Refining a minibinder against bacterial 3-dehydroquinate dehydratase

The binder covers a surface of bacterial 3-dehydroquinate dehydratase made of an exposed strand edge, the loops beside it and a largely nonpolar helix face. The 73-residue starting design pairs its fourth strand with that edge and lays its helix against the target's. All structures and binding effects here are estimates from computation, and confirming them would take experiments.

Target sequence: MSNVVYLISGPNLDELGTREPAIYGATTLQQHVERFREGARRVGLGVTHVQSNFEGDLVEAIHQARLDDALAIVINAASLTHYSWSLRDALANFGGIKIEVHLSNPLAREDFRHVSTLAAVVDGSIAGFRELSYDLALAAVVARRDASASSATDPA

Starting binder: MQVIESGGYTVRLEDDEKTDYSKVTIWPKGAPQDDKSSLAYMRFKKEDLKSFLSNSKALKEKIGVDLSEFEKQ

Modelled complex:
């Protein structure tokens, strides 16, 4: 297991900061990533970030996280959250910590956003906290890592 | 189901009887406790909930919500 978190960003997240700031805030994707990297560095974790508008690229990023034996995936799959069974299947095969993130609260929006294909295969979901959502996701990764370390004190 | 008032918000912790997840939902103080009025939520496996509630310092520092208050009930 490597001390790396894969931060995966789905379609249109590269337009954060200008697109619908009343819903998503004014913070850019680069700013979210920089904040996440700094938080991760303080706890001894590296970050690999992948953003794509193409579903297949994100599936490949999940595969790469598995091949790298990464500690965790933190994924904001954007609209793919609501219909991508390919992302769900890829995440199900990843054995590390999995946290689903949204900047806005999909439950307070259109009915079709209430369904997540990813929810049943991730360890946690965090939605609607704007910039804080990524801080909370990192905290969840650290808490899960620390819980596993406590359990692993005995030789197997 | 537990409900607290914290940091000017109404916060609800509930277990999903059909899955192994628990959910924390946050509303503005005085808002109806329905999905449309909610601001944010967190959903975690029940086995992870206690650890997460104890380690949510960022939430307390940034918006004043103290999830450890659920452990005082």

Every replacement is in the binder, and each variant is compared with its parent, the best design so far.

1. Q: Ala40, in the pairing strand, rests on target Gly128 and Phe129. Its neighbour Tyr41 touches target Pro106 and Leu107 and pairs backbones with target Ala127. What follows from Ala40 to Gly with Tyr41 to Phe? A: The pair is predicted to be tolerated, and the parent stays. Phe41 keeps the tyrosine's contacts, while Gly40 only grazes the target. Binder Leu39 meets target Phe129 as binder Leu59 leaves it, perhaps an even trade.

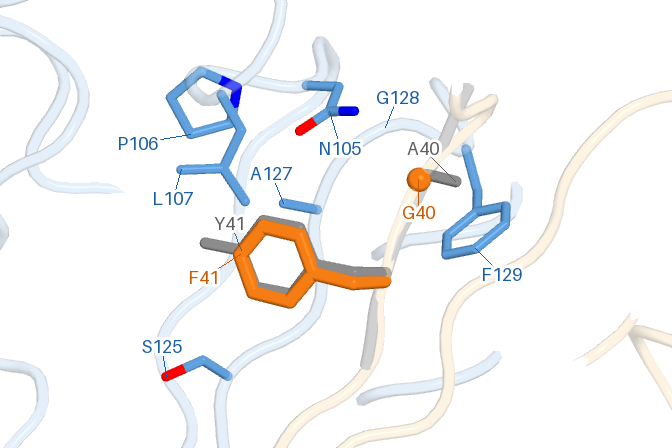
Ala40 to Gly and Tyr41 to Phe, old side chains gray and new orange, with target residues including Leu107, Ala127 and Phe129 in blue. Here and below, any dashes link polar atoms that lie close in one sampled model; the description keeps to bonds found in a majority of the models.

2. Q: Strand residue Phe44 covers target Gly124, Ile126 and Ala140, and helix residue Phe52 also meets that alanine. How does Phe44 to Gln with Phe52 to Leu fare? A: This variant underperforms in silico. Leu52 touches target Ala139 and Ala140, but Gln44 retains only target Gly124, and hydrogen bonds to target Ala119 and Asp123 disappear. A polar amide may suit this nonpolar patch poorly, though neither replacement is tested alone.

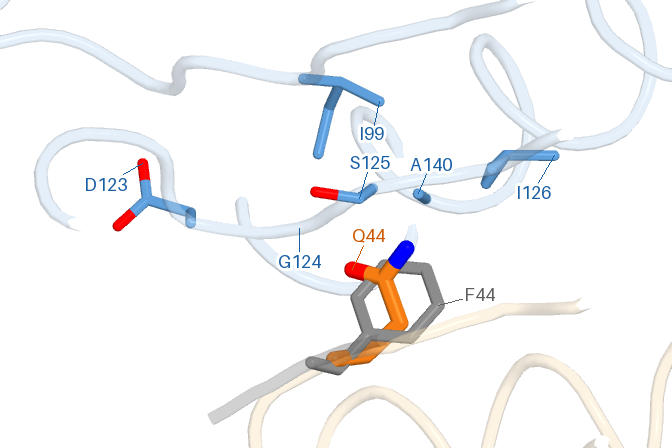
Phe44 to Gln, near target Gly124, Ile126 and Ala140.

3. Q: Ser56, in the helix, has no lasting contact with the target. Does Ser56 to Ala matter? A: The model sees little difference, so the parent stays. Ala56 also sits clear of the target, which probably explains the result, although binder Phe52 gains contact with target Leu136.

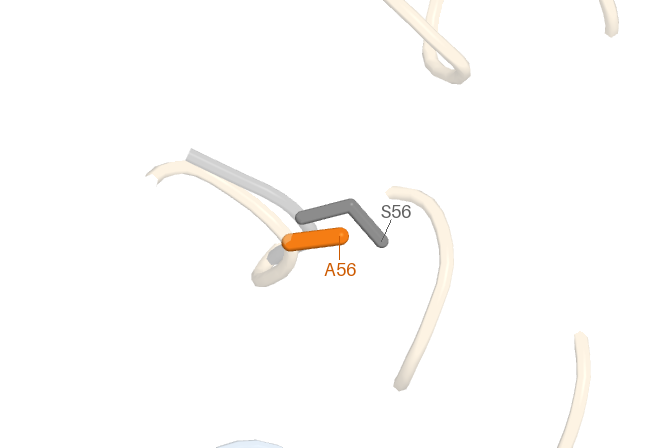
Ser56 to Ala, with no target residue close enough to draw.

4. Q: Loop residue Asp35 leans on target Leu107, and strand residue Met42 on target Ile126 and Phe129. What about Asp35 to His with Met42 to Gln? A: Together they are predicted to be tolerated, but are not kept. His35 hydrogen-bonds to the backbone of target Leu107, and Gln42 touches the same residues as methionine. The new bond may offset losses elsewhere, including binder Lys45's backbone bond with target Asp123.

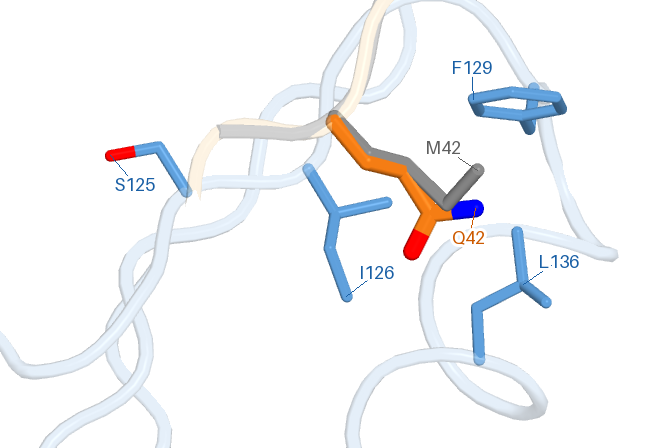
Met42 to Gln, near target Ile126, Phe129 and Leu136.

5. Q: Ser38, in the loop before the pairing strand, hydrogen-bonds to target Asn105 through both backbone and side chain. What does Ser38 to Asp do? A: It is predicted to be severely damaging. Asp38 holds no steady contact, and binder Asp35 loses target Leu107. The small hydroxyl side chain seems to anchor this loop in a way that a charged carboxylate cannot.

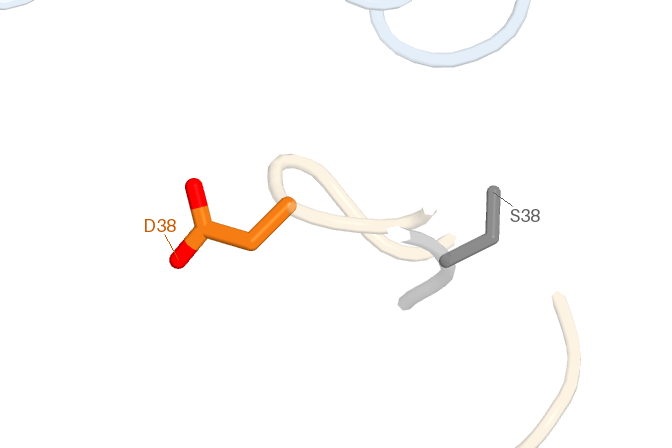
Ser38 to Asp, with the old binder laid onto the new pose and no target residue close enough to draw.

6. Q: Asp35 touches target Leu107, and Ser38 bonds to target Asn105. How does Asp35 to Trp with Ser38 to Asn compare? A: By the model, this variant is far less likely to bind. Trp35 spreads over target Leu107, Ala108 and His114, and Asn38 keeps the serine's hydrogen bonds, though binder Tyr41 slips from target Pro106 toward Asn105. These contacts do not explain so large a drop.

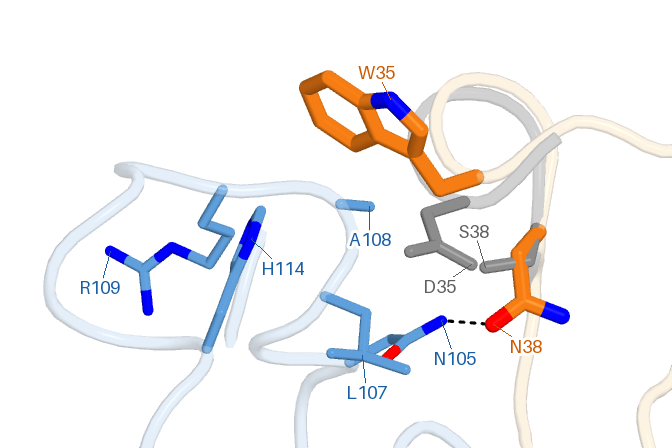
Asp35 to Trp and Ser38 to Asn, near target Asn105, Leu107, Ala108 and His114.

7. Q: Tyr41 lies against target Pro106, Leu107 and Ala127. What happens with Tyr41 to Phe alone? A: The prediction hardly moves, and the parent stays. Phe41 preserves those contacts and the backbone pairing, suggesting that the hydroxyl adds little.

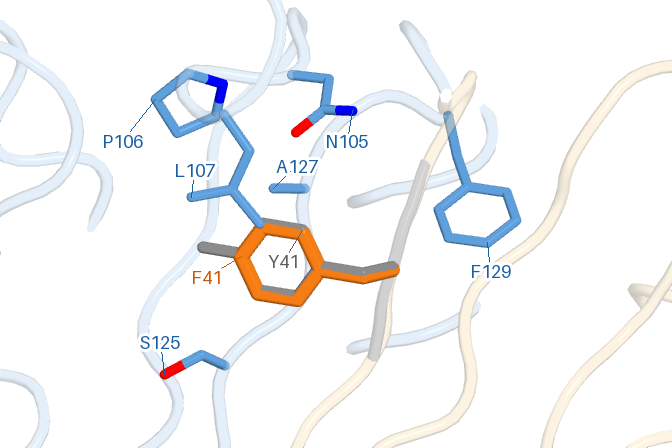
Tyr41 to Phe, near target Pro106, Leu107 and Ala127.

8. Q: Strand residue Arg43 pairs backbones with target Ser125, while its side chain hydrogen-bonds to the backbone of target Ala119. What is the effect of Arg43 to Lys? A: The replacement is predicted to be damaging. Lys43 keeps the pairing but loses the bond to target Ala119. Since the charge is unchanged, arginine's reach and hydrogen-bonding geometry probably matter.

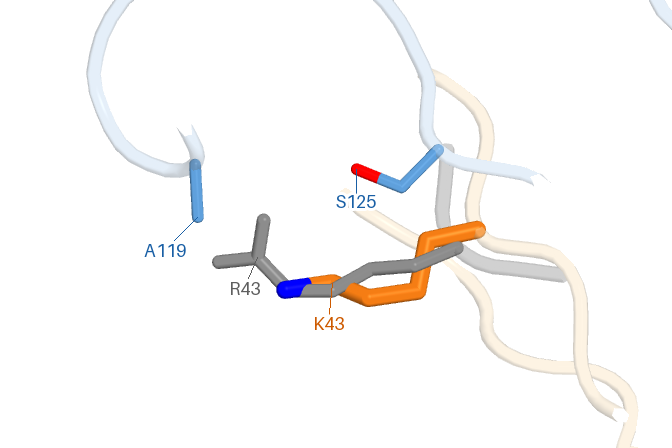
Arg43 to Lys, near target Ala119 and Ser125.

9. Q: Ala40 rests on target Gly128 and Phe129, and Phe44 on target Gly124, Ile126 and Ala140. What follows from Ala40 to Gly with Phe44 to Val? A: The variant outperforms its parent in silico and takes its place. Both smaller residues only brush the target, but binder Tyr21, Leu39 and Met42 gain contacts with target Asp123, Phe129 and Leu136, respectively, while binder Tyr41 and Leu59 lose some packing. Less bulk may let the strand settle differently, though neither replacement can be credited alone.

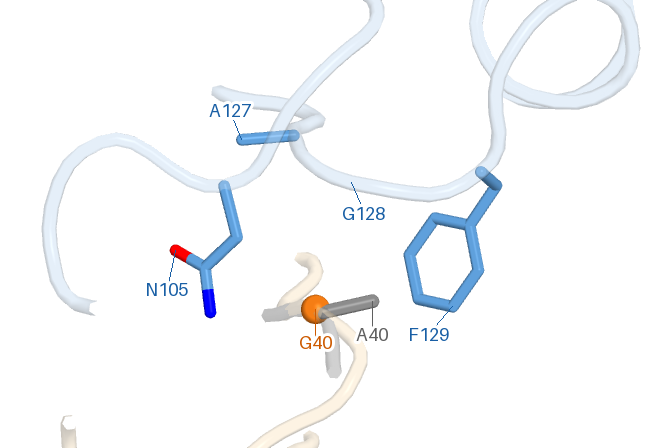
Ala40 to Gly, near target Asn105, Ala127, Gly128 and Phe129.

10. Q: Ser38 still bonds to target Asn105, and strand residue Lys45 lies against target Asp123. How does Ser38 to Thr with Lys45 to Asn fare? A: It underperforms by a wide margin in silico. Asn45 pairs backbones with target Asp123, but Thr38 keeps only its backbone bond to target Asn105. Suspicion falls on losing serine, given variants 5 and 6, although Asn45 may contribute.

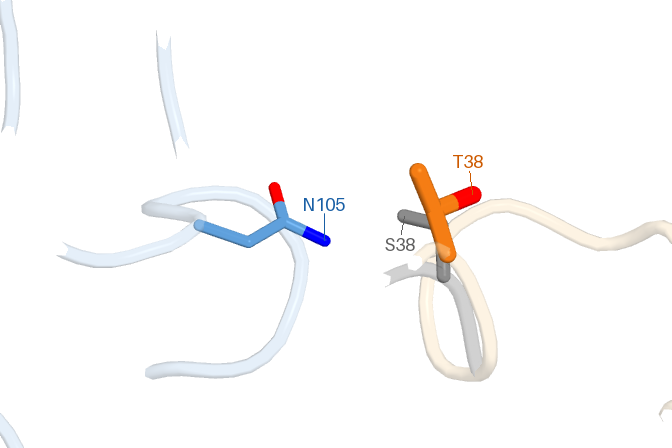
Ser38 to Thr, near target Asn105.

11. Q: In the parent carrying Gly40 and Val44, Tyr41 touches target Leu107 and Ala127. Does Tyr41 to Phe matter here? A: It is predicted to be tolerated, without displacing the parent. The ring contacts and backbone pairing persist, and binder Asn55's loss of target Ala139 apparently costs little.

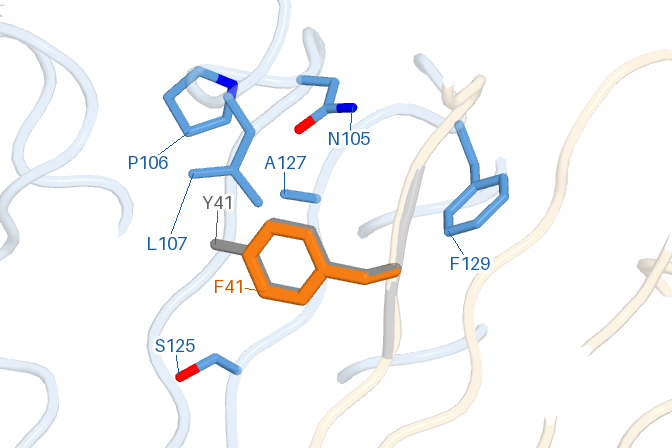
Tyr41 to Phe, beside target Leu107 and Ala127.

12. Q: Asp35 and Tyr41 both touch target Leu107, and Tyr41 also meets target Ala127. What about Asp35 to Met with Tyr41 to Phe? A: The model finds binding about as likely as before, so neither is kept. Both new residues retain the old contacts, suggesting that position 35 does not need a negative charge.

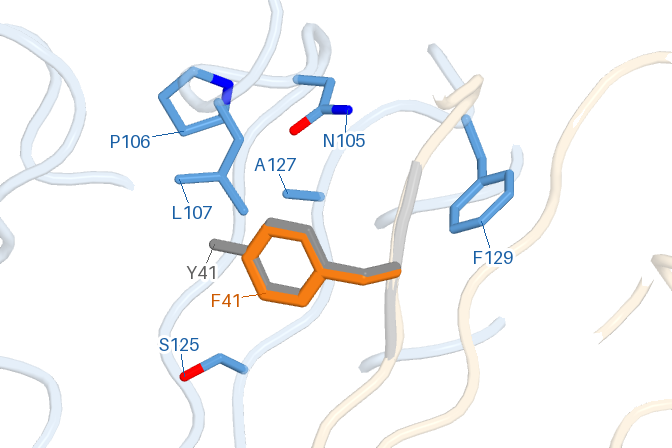
Tyr41 to Phe, with target Asn105, Leu107 and Ala127 nearby.

13. Q: Lys60, in the helix, makes no steady contact with the target. What does Lys60 to Met do? A: It is predicted to be advantageous, and this variant becomes the parent. Met60 settles against target Phe129 and Leu136, where a flexible, uncharged side chain probably fits better than lysine. Nearby, binder Asn55 bonds to the backbone of target Ala139 and binder Leu59 meets target Asp135 and Leu136, although binder Leu39, Asp48 and Phe52 give up some packing.

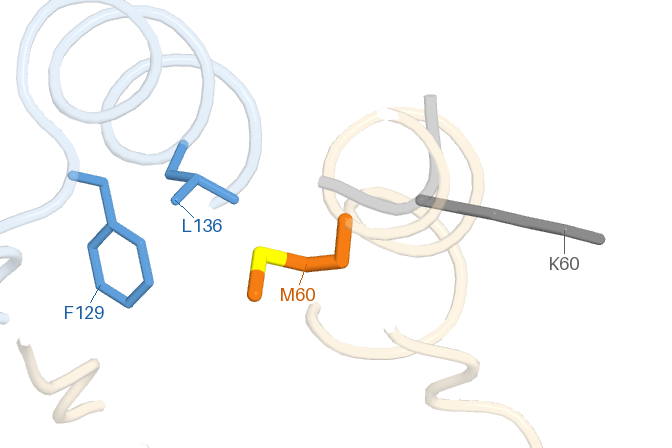
Lys60 to Met, near target Phe129 and Leu136.

14. Q: With Met60 in place, Tyr41 touches target Asn105, Leu107 and Ala127. How does Tyr41 to Phe compare now? A: The two designs are about level in silico, and tyrosine stays. Phe41 trades target Asn105 for Ser125 while keeping its other contacts, apparently an even exchange.

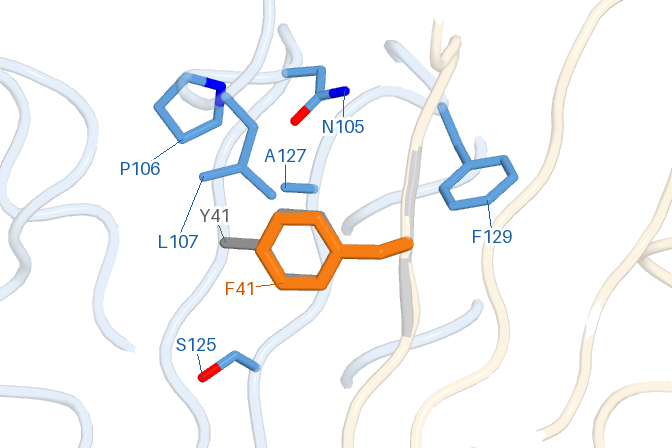
Tyr41 to Phe, near target Asn105, Leu107, Ser125 and Ala127.

15. Q: Gln73, at the binder's C-terminus, has no stable target contact. What is the effect of Gln73 to Asn? A: It is predicted to be neutral and is not carried forward. Binder Ile63 gains contact with target Phe129, but Asn73 stays off the interface, where a shorter amide presumably matters little.

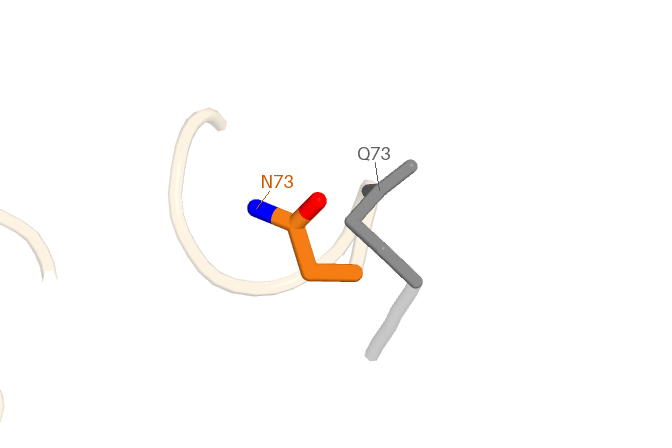
Gln73 to Asn, with no target residue near enough to show.

16. Q: Gly40 lightly brushes target Asn105, Ala127, Gly128 and Phe129. What happens with Gly40 to Thr? A: Binding becomes less likely, by the model, even though Thr40 packs against target Gly128 and Phe129. Alanine touches the same residues without an evident penalty, so the branched, polar threonine may crowd a spot suited to small residues.

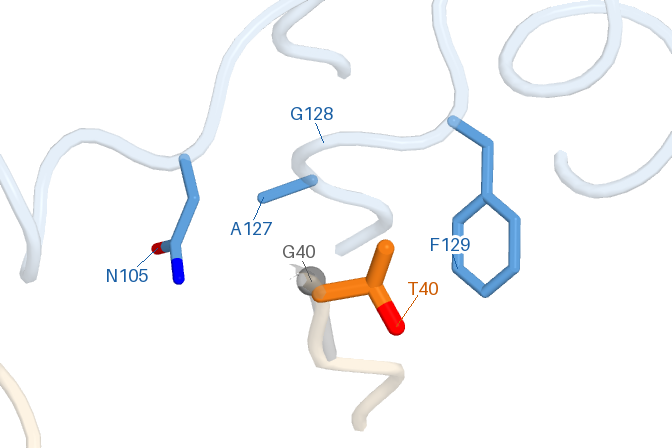
Gly40 to Thr, near target Gly128 and Phe129.

17. Q: Tyr41 meets target Asn105, Leu107 and Ala127, while helix residue Ser54 has no lasting target contact. What follows from Tyr41 to Phe with Ser54 to Lys? A: The pair is predicted to be tolerated, and the parent stays. Phe41 again swaps target Asn105 for Ser125, and Lys54 finds no steady partner, which probably explains why its charge makes little difference.

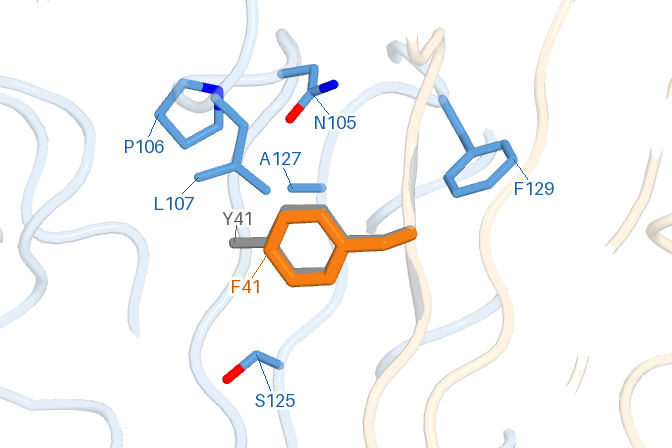
Tyr41 to Phe, beside target Leu107, Ser125 and Ala127.

The best design overall is variant 13, which carries Ala40 to Gly, Phe44 to Val and Lys60 to Met. It outperforms the starting design in silico, and its interface is predicted with confidence.

Final binder: MQVIESGGYTVRLEDDEKTDYSKVTIWPKGAPQDDKSSLGYMRVKKEDLKSFLSNSKALMEKIGVDLSEFEKQ

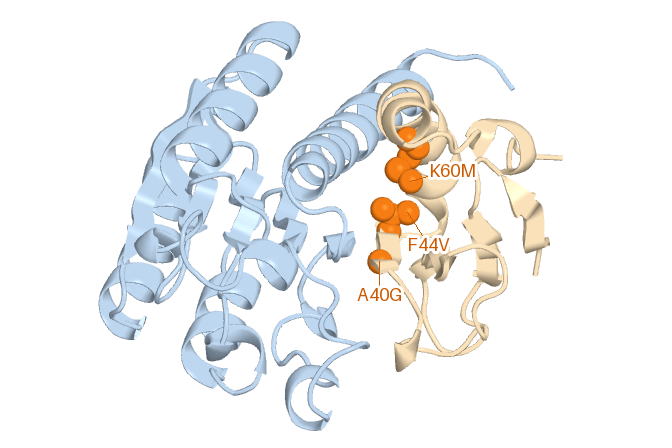
The final complex, target pale blue and binder pale orange, with side chains that differ from the start as orange spheres.

The predictions favor a binder strand whose positions 41, 43 and 45 pair with the backbone of target Ala127, Ser125 and Asp123. Along it, they accept either tyrosine or phenylalanine at 41, prefer arginine at 43 to reach target Ala119, and favor glycine at 40 together with valine at 44. On either side, they favor serine at binder position 38, bonded to target Asn105, and nonpolar methionine at 60, against target Phe129 and Leu136.

The model argues most strongly against replacing binder Ser38, since every variant without it fares far worse, though only aspartate is tested alone. It also disfavors threonine at 40, lysine at 43, and glutamine at 44 combined with leucine at 52.